# Mutating a nanobody against a DNA repair methyltransferase

The target is methylated-DNA--protein-cysteine methyltransferase from Nitrospirota.

Target sequence: MVDKLFTAYDVFVSPLGPLYLIFSGKFLSGVSFTKPSQLSFKKNTAPDSLIKELDSYFRGQSDSFSQKIKFLIGTDFENKVWAALKEIPYGETRTYKWVAEKIGKPAAVRAVGQALSKNPVPVIIPCHRVIESDGSIGGYSSGVNVKKRLLEMEYYAKMNKMLKR

The binder is a 120-residue nanobody with three variable loops, CDR1 to CDR3, numbered sequentially rather than by an antibody scheme.

Starting sequence: QVQLQESGGGLVQPGGSLRLSCAASGSISIIDAMGWYRQDPGKGRELVALILFRDIEMYAGSVKGRFTISRDNAKNTVYLEMSSLKPEDTAVYYCNALVRGENEPSRPFWGQGTQVTVSS

The two are predicted to dock like this:
Amino acid sequence: MVDKLFTAYDVFVSPLGPLYLIFSGKFLSGVSFTKPSQLSFKKNTAPDSLIKELDSYFRGQSDSFSQKIKFLIGTDFENKVWAALKEIPYGETRTYKWVAEKIGKPAAVRAVGQALSKNPVPVIIPCHRVIESDGSIGGYSSGVNVKKRLLEMEYYAKMNKMLKR
Amino acid sequence: QVQLQESGGGLVQPGGSLRLSCAASGSISIIDAMGWYRQDPGKGRELVALILFRDIEMYAGSVKGRFTISRDNAKNTVYLEMSSLKPEDTAVYYCNALVRGENEPSRPFWGQGTQVTVSS
């Protein structure tokens, strides 16, 4: 059913391995570090702007993405969570509690964690920037090691800019 | 204000060991990162070892396997165990911490630096 709505994919070669970009028309609707088991839709070149933004992100130079995203699955609650994540700047982190408060549901911290694990567009929707209140990194849908490497990369980029003199 | 108090530097022979410590005090809410940078004369500061978000140990490639970072969360203190020291490790070592309030961006704080000299 969801596969019927996807129209194209492309692959971006990242320092962390191939990144599969899955589209519904002109909207980005999926991102995965793992090759999807069923790719019945056509391989097409992703927009140049998205490729340039991803390249800049992985080189530690950019912290914004202009690509339009369409969530083909997810509850209203999950969509609010994913939208709130876009407000977390590159090289910064927030807590699961912060996300719950941001969406107006401060009691829903555990449900926020569940919504983050279902993020269909990781990296661009930066669920990796959400950590536990005690400073531990928590979980990640693509594996804790991917989260660690993304956070390390963003830390290096942030500190290199601070120390450039 | 956050203050970082360093100790443990000094003169040591090649192949020797040192232990650096750094304690954070003052108006501390959340420490996102704490560890060590070093600076050679005429160069910029570079990462040596750091604990990021309590779980992530980061090491410069040149010290990996020889240096070990650890943290005592109760004391807001970080330790750098340096072994198999080489003349190339000679530098001023600076404690660094990224500290923030709840729901705020972190800010960097630095110690005054401690000299480590590896020489026969």

The site combines target loops around T93 to T95 and I131 to I137 with helical surface at W98 and from K148 to L163. Every structure and binding outcome here comes from prediction, not measurement. Each step mutates the baseline, the best design so far.

## Step 1: F53L+N103L

Problem: In CDR2, F53 rests against target T93, I131 and L151; in CDR3, N103 touches target W98. What happens to predicted binding with F53L+N103L?

Solution: It stays about level, and the baseline stands. L53 contacts target I131 and I137, and L103 meets target K97 and W98. Two CDR2 hydrogen bonds disappear, perhaps offsetting the new packing.

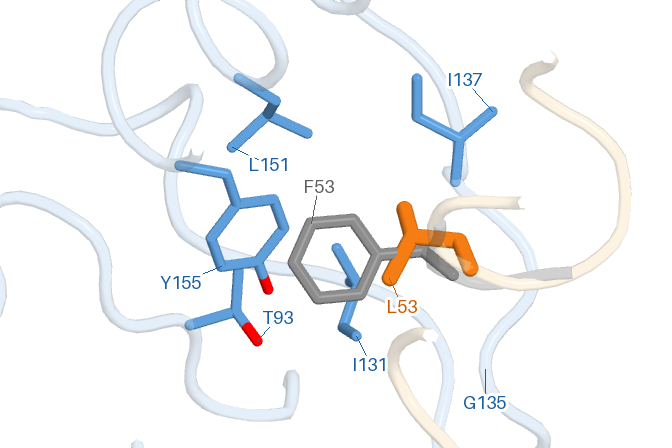
F53L near target T93, I131, I137 and L151, with the old side chain gray, the new one orange and target residues blue. The close-ups each come from a single predicted structure, whose polar contacts are dashed; the discussion ignores those that don't recur across predictions.

## Step 2: F53L+R54K

Problem: Next to F53 and its largely nonpolar contacts, binder R54 touches target D134 and G135, hydrogen-bonding to the D134 backbone. Is F53L+R54K predicted to bind more tightly than the baseline?

Solution: Yes, it is predicted to bind more tightly, and both mutations carry forward. L53 contacts target T93 and I131. K54 forms a salt bridge with target D134 and a backbone hydrogen bond with target G135. The charge pairing plausibly helps, though neither mutation is tested alone.

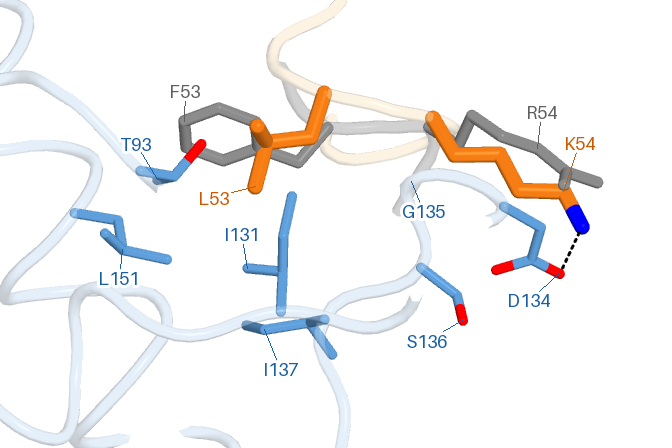
F53L+R54K beside target T93, I131, D134 and G135.

## Step 3: L53H+E104D

Problem: L53 lies against target T93 and I131, while E104 in CDR3 grazes target E92 and R94. Is L53H+E104D modelled as a stronger binder or a weaker one?

Solution: Neither; it is modelled as roughly equivalent, so the baseline remains. H53 keeps both contacts and adds target L151, while D104 stays peripheral. Position 53 appears to tolerate a polar ring.

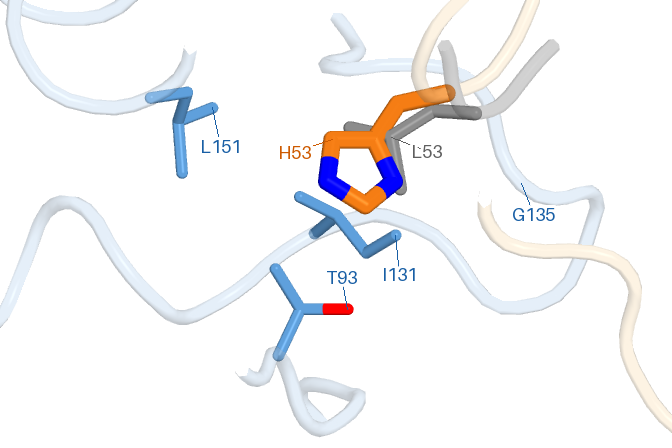
L53H among target T93, I131 and L151.

## Step 4: L98R+E104D+P105I

Problem: In CDR3, L98 contacts target Y155 and M159, while E104 and P105 only brush the surface around target E92. Is L98R+E104D+P105I expected to bind less well than the baseline?

Solution: No, it is expected to bind better, and all three join the baseline. R98 contacts target Y155 but sits near the similarly positive target K158. D104 grazes target W98, I105 has no lasting contact, and binder Y37 loses its hydrogen bond to target Y155. These contacts do not explain the gain.

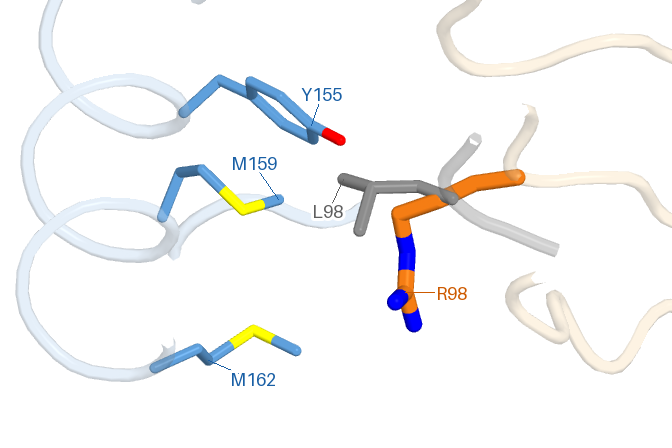
L98R beside target Y155, M159 and M162.

## Step 5: K54Y+M58K

Problem: K54 pairs with target D134, and M58 in CDR2 lies across target E152, Y155 and Y156. Classify predicted binding after K54Y+M58K as increased, decreased or unchanged.

Solution: Greatly decreased, so neither is kept. The variant cannot be placed reliably, leaving its contacts unknown. Losing the charge at 54 could hurt, as could putting one beside the target tyrosines at 58.

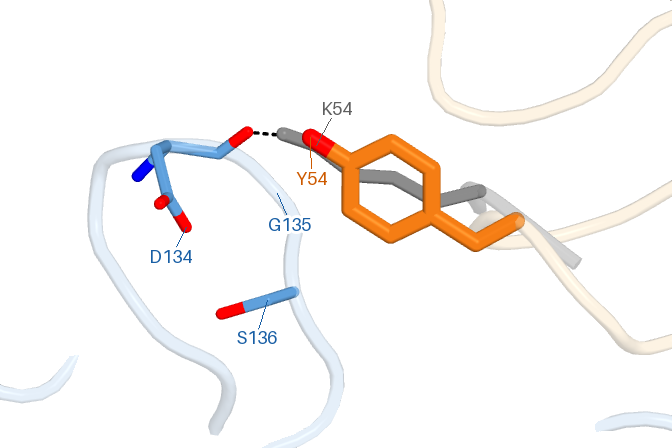
K54Y near target D134, G135 and S136.

## Step 6: L53I+I56L+R100E

Problem: L53 contacts target I131 and I137, I56 in CDR2 contacts target K148 and E152, and R100 in CDR3 hydrogen-bonds to target T93. Does L53I+I56L+R100E lose predicted affinity?

Solution: Yes, a great deal, and the variant is discarded. No dependable pose emerges. Altered branching may spoil CDR2 packing, and glutamate cannot donate arginine's hydrogen bonds, but these effects cannot be separated.

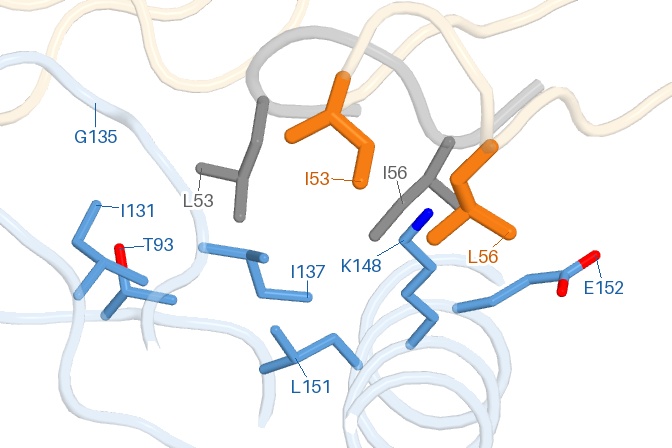
L53I+I56L, laid onto the earlier design's pose, near target I131, I137, K148 and E152.

## Step 7: L53Q+R100D

Problem: L53 leans on target I131 and I137, and R100 bonds to both backbone and side chain of target T93. What happens to predicted binding with L53Q+R100D?

Solution: It decreases sharply, and the baseline holds. The binding geometry is uncertain. An acid at 100 is again a suspect, although polar glutamine may also suit the target isoleucines poorly.

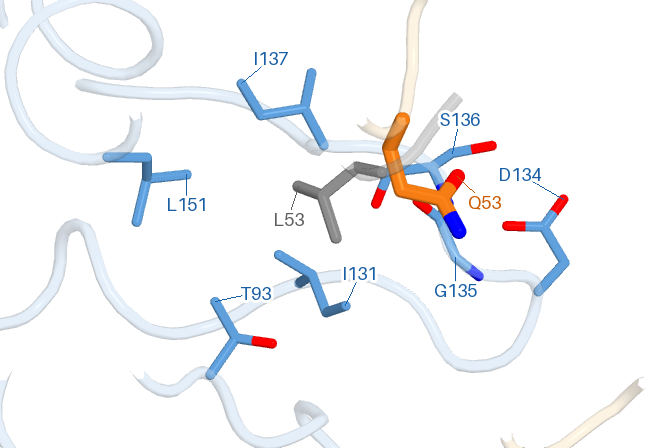
L53Q, superimposed on the earlier design's pose, near target T93, I131 and I137.

## Step 8: I30T+K54Q

Problem: I30 in CDR1 touches target G135, and K54 makes a salt bridge and a hydrogen bond with target D134. Is I30T+K54Q expected to bind more tightly?

Solution: No, it is expected to bind far less tightly, so both are dropped. T30 only skims target S133 to G135, and Q54 has no persistent partner. Reduced contact with this loop at both positions probably underlies the loss.

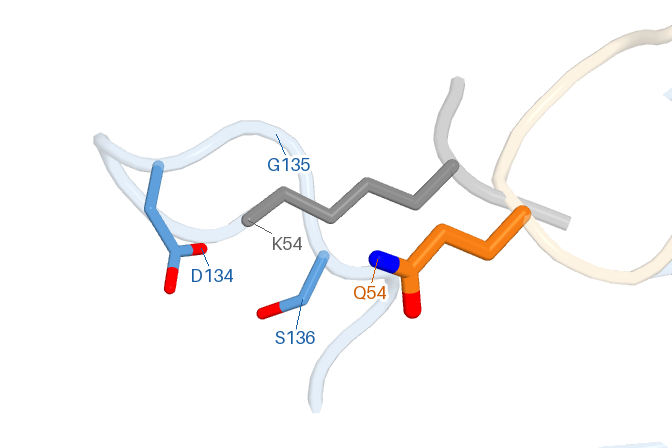
K54Q beside target D134, G135 and S136.

## Step 9: L53I+I56L+E57H

Problem: In CDR2, L53 meets target I131 and I137, I56 meets target K148 and E152, and E57 grazes that same glutamate. Is L53I+I56L+E57H modelled as a stronger binder or a weaker one?

Solution: It is modelled as a much weaker one and is set aside. I53 and L56 keep the same partners, while H57 has no stable contact. However, binder D55 loses its salt bridge to target K148, and binder K54 its hydrogen bond to the target D134 backbone. The mutations may shift CDR2 enough to disturb their neighbours.

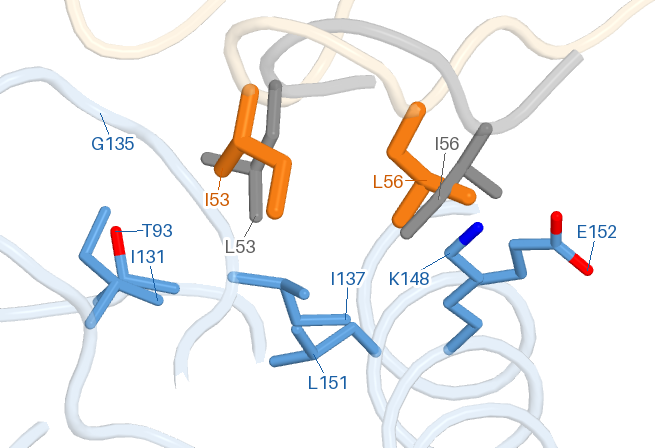
L53I+I56L among target I131, I137, K148 and E152.

## Step 10: I56W

Problem: I56 sits against target K148 and E152. Is I56W expected to bind less well than the baseline?

Solution: Yes, it is predicted to bind far less well, and isoleucine stays. There is no trustworthy pose to inspect, but this lone mutation shows that position 56 is sensitive. Tryptophan probably fits the helix less well than compact, beta-branched isoleucine.

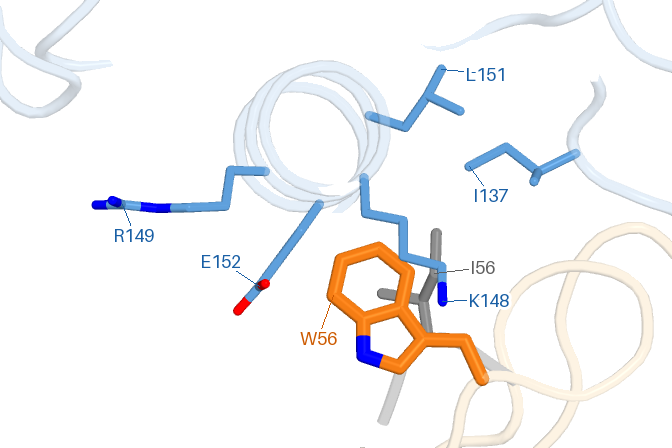
I56W near target I137, K148 and E152.

## Step 11: L53T+R98M+R100E

Problem: L53 contacts target I131 and I137, R98 touches target Y155 near K158, and R100 bonds to target T93. Classify predicted binding after L53T+R98M+R100E as increased, decreased or unchanged.

Solution: Strongly decreased, and none is retained. The complex cannot be modelled with confidence. Any relief of repulsion at 98 may be outweighed by reduced packing at 53 or charge reversal at 100.

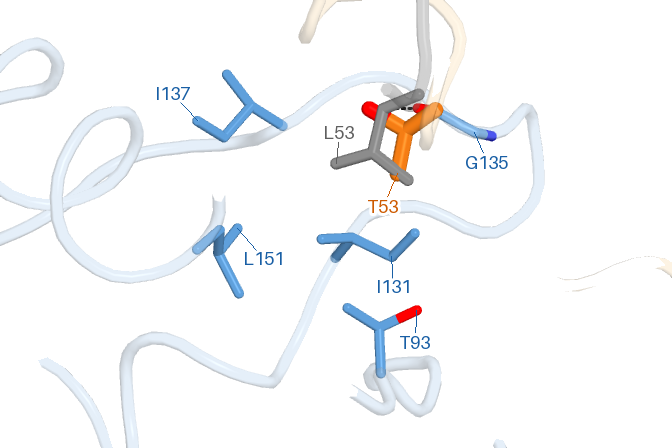
L53T beside target T93, I131 and I137.

## Step 12: R98D

Problem: Binder R98 rests on target Y155, close to the positive charge of target K158. Does R98D lose predicted affinity?

Solution: No, it gains predicted affinity and becomes the baseline. D98 both touches and hydrogen-bonds to target Y155, and binder D104 gains a hydrogen bond to the target T95 backbone. These bonds and the removal of repulsion likely explain the gain; no salt bridge to target K158 appears.

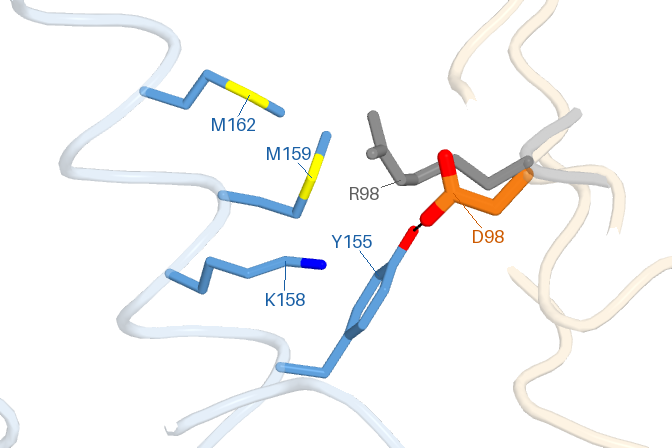
R98D near target Y155, K158 and M159.

## Step 13: I56Y+N103S

Problem: I56 now contacts target K148, and N103 brushes target R94 and W98. What happens to predicted binding with I56Y+N103S?

Solution: It falls steeply, and the baseline stays. Y56 reaches target I137 and K148, while S103 makes no lasting contact. Binder D98 gains a salt bridge to target K158, but binder D55 loses its own to target K148. Given step 10, poor fit at 56 is the likelier cause.

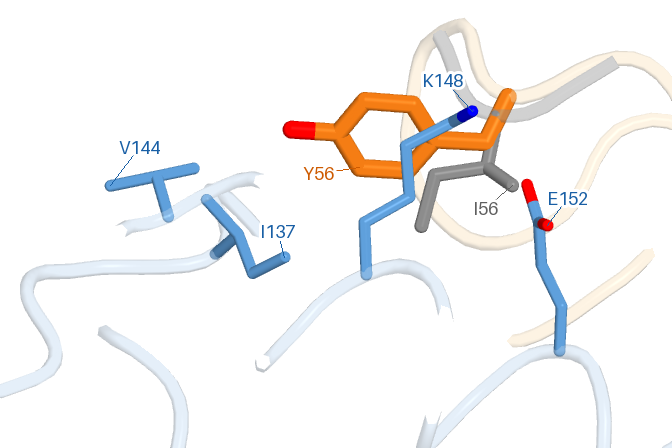
I56Y among target I137, V144, K148 and E152.

## Step 14: I30V+L53Y

Problem: I30 now touches target D134, and L53 contacts target I131 and I137. Is I30V+L53Y predicted to bind more tightly?

Solution: No, it is predicted to bind about as tightly, so neither is adopted. Y53 adds target T93 and L151, but V30 only grazes the target loop and binder R100 loses its hydrogen bond to target T93. Gains and losses may cancel.

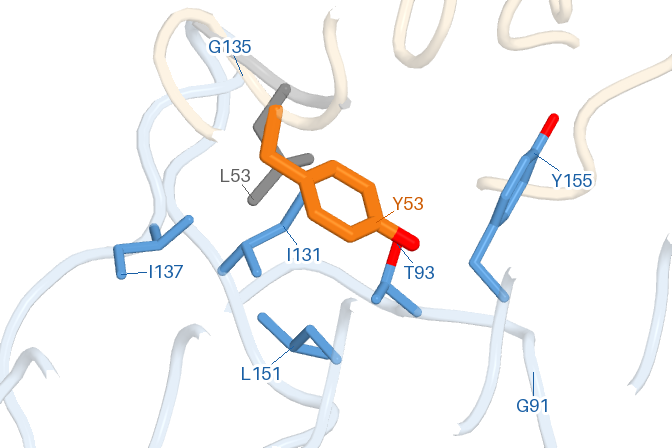
L53Y beside target T93, I131, I137 and L151.

## Step 15: I30Y+K54H+D104N

Problem: I30 touches target D134, K54 hydrogen-bonds to that residue's backbone, and D104 bonds to both backbone and side chain of target T95. Is I30Y+K54H+D104N modelled as a stronger binder or a weaker one?

Solution: It is modelled as a far weaker one and is not kept. Y30 and H54 both bond to the target D134 backbone, while N104 loses target T95 and retains only target W98. The lost bonds, or reduced positive charge at 54, could be responsible.

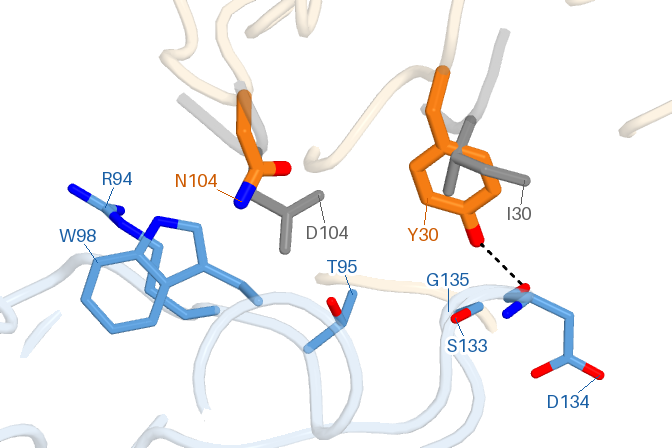
I30Y+D104N near target T95, W98, D134 and G135.

## The resulting design

The best design comes from step 12. It carries F53L+R54K+L98D+E104D+P105I relative to the start and is predicted to bind far better, with a confidently modelled interface.

Final sequence: QVQLQESGGGLVQPGGSLRLSCAASGSISIIDAMGWYRQDPGKGRELVALILLKDIEMYAGSVKGRFTISRDNAKNTVYLEMSSLKPEDTAVYYCNADVRGENDISRPFWGQGTQVTVSS

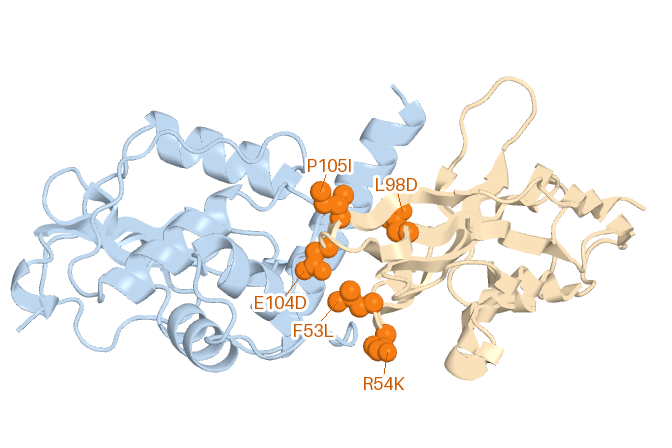
The final complex, with the target pale blue, the binder pale orange and side chains that differ from the start as orange spheres.

## What this target wants

Along the target helix, the predictions favor largely nonpolar cover: binder A33, L50 and L52 on target Y155, binder L47 and M58 on target Y156, and framework Y37 and W110 on target L163. At binder position 98 they prefer aspartate, which bonds to target Y155, over arginine. Binder D55 and I56 engage target K148. Every replacement of I56 accompanies a large predicted loss, though only tryptophan is tested alone.

At the target loops, the favored design offers polar partners: binder K54 for target D134, binder R100 for target T93, and binder D104 for target T95. Binder position 53 appears to accept leucine or a ring against target I131.

The predictions argue against bulk at 56, acids at 100, and tyrosine, glutamine or histidine at 54. Isoleucine, glutamine and threonine at 53 also occur only in variants predicted to bind far worse. Apart from I56W, these cautions rest on combined mutations, so individual blame remains uncertain.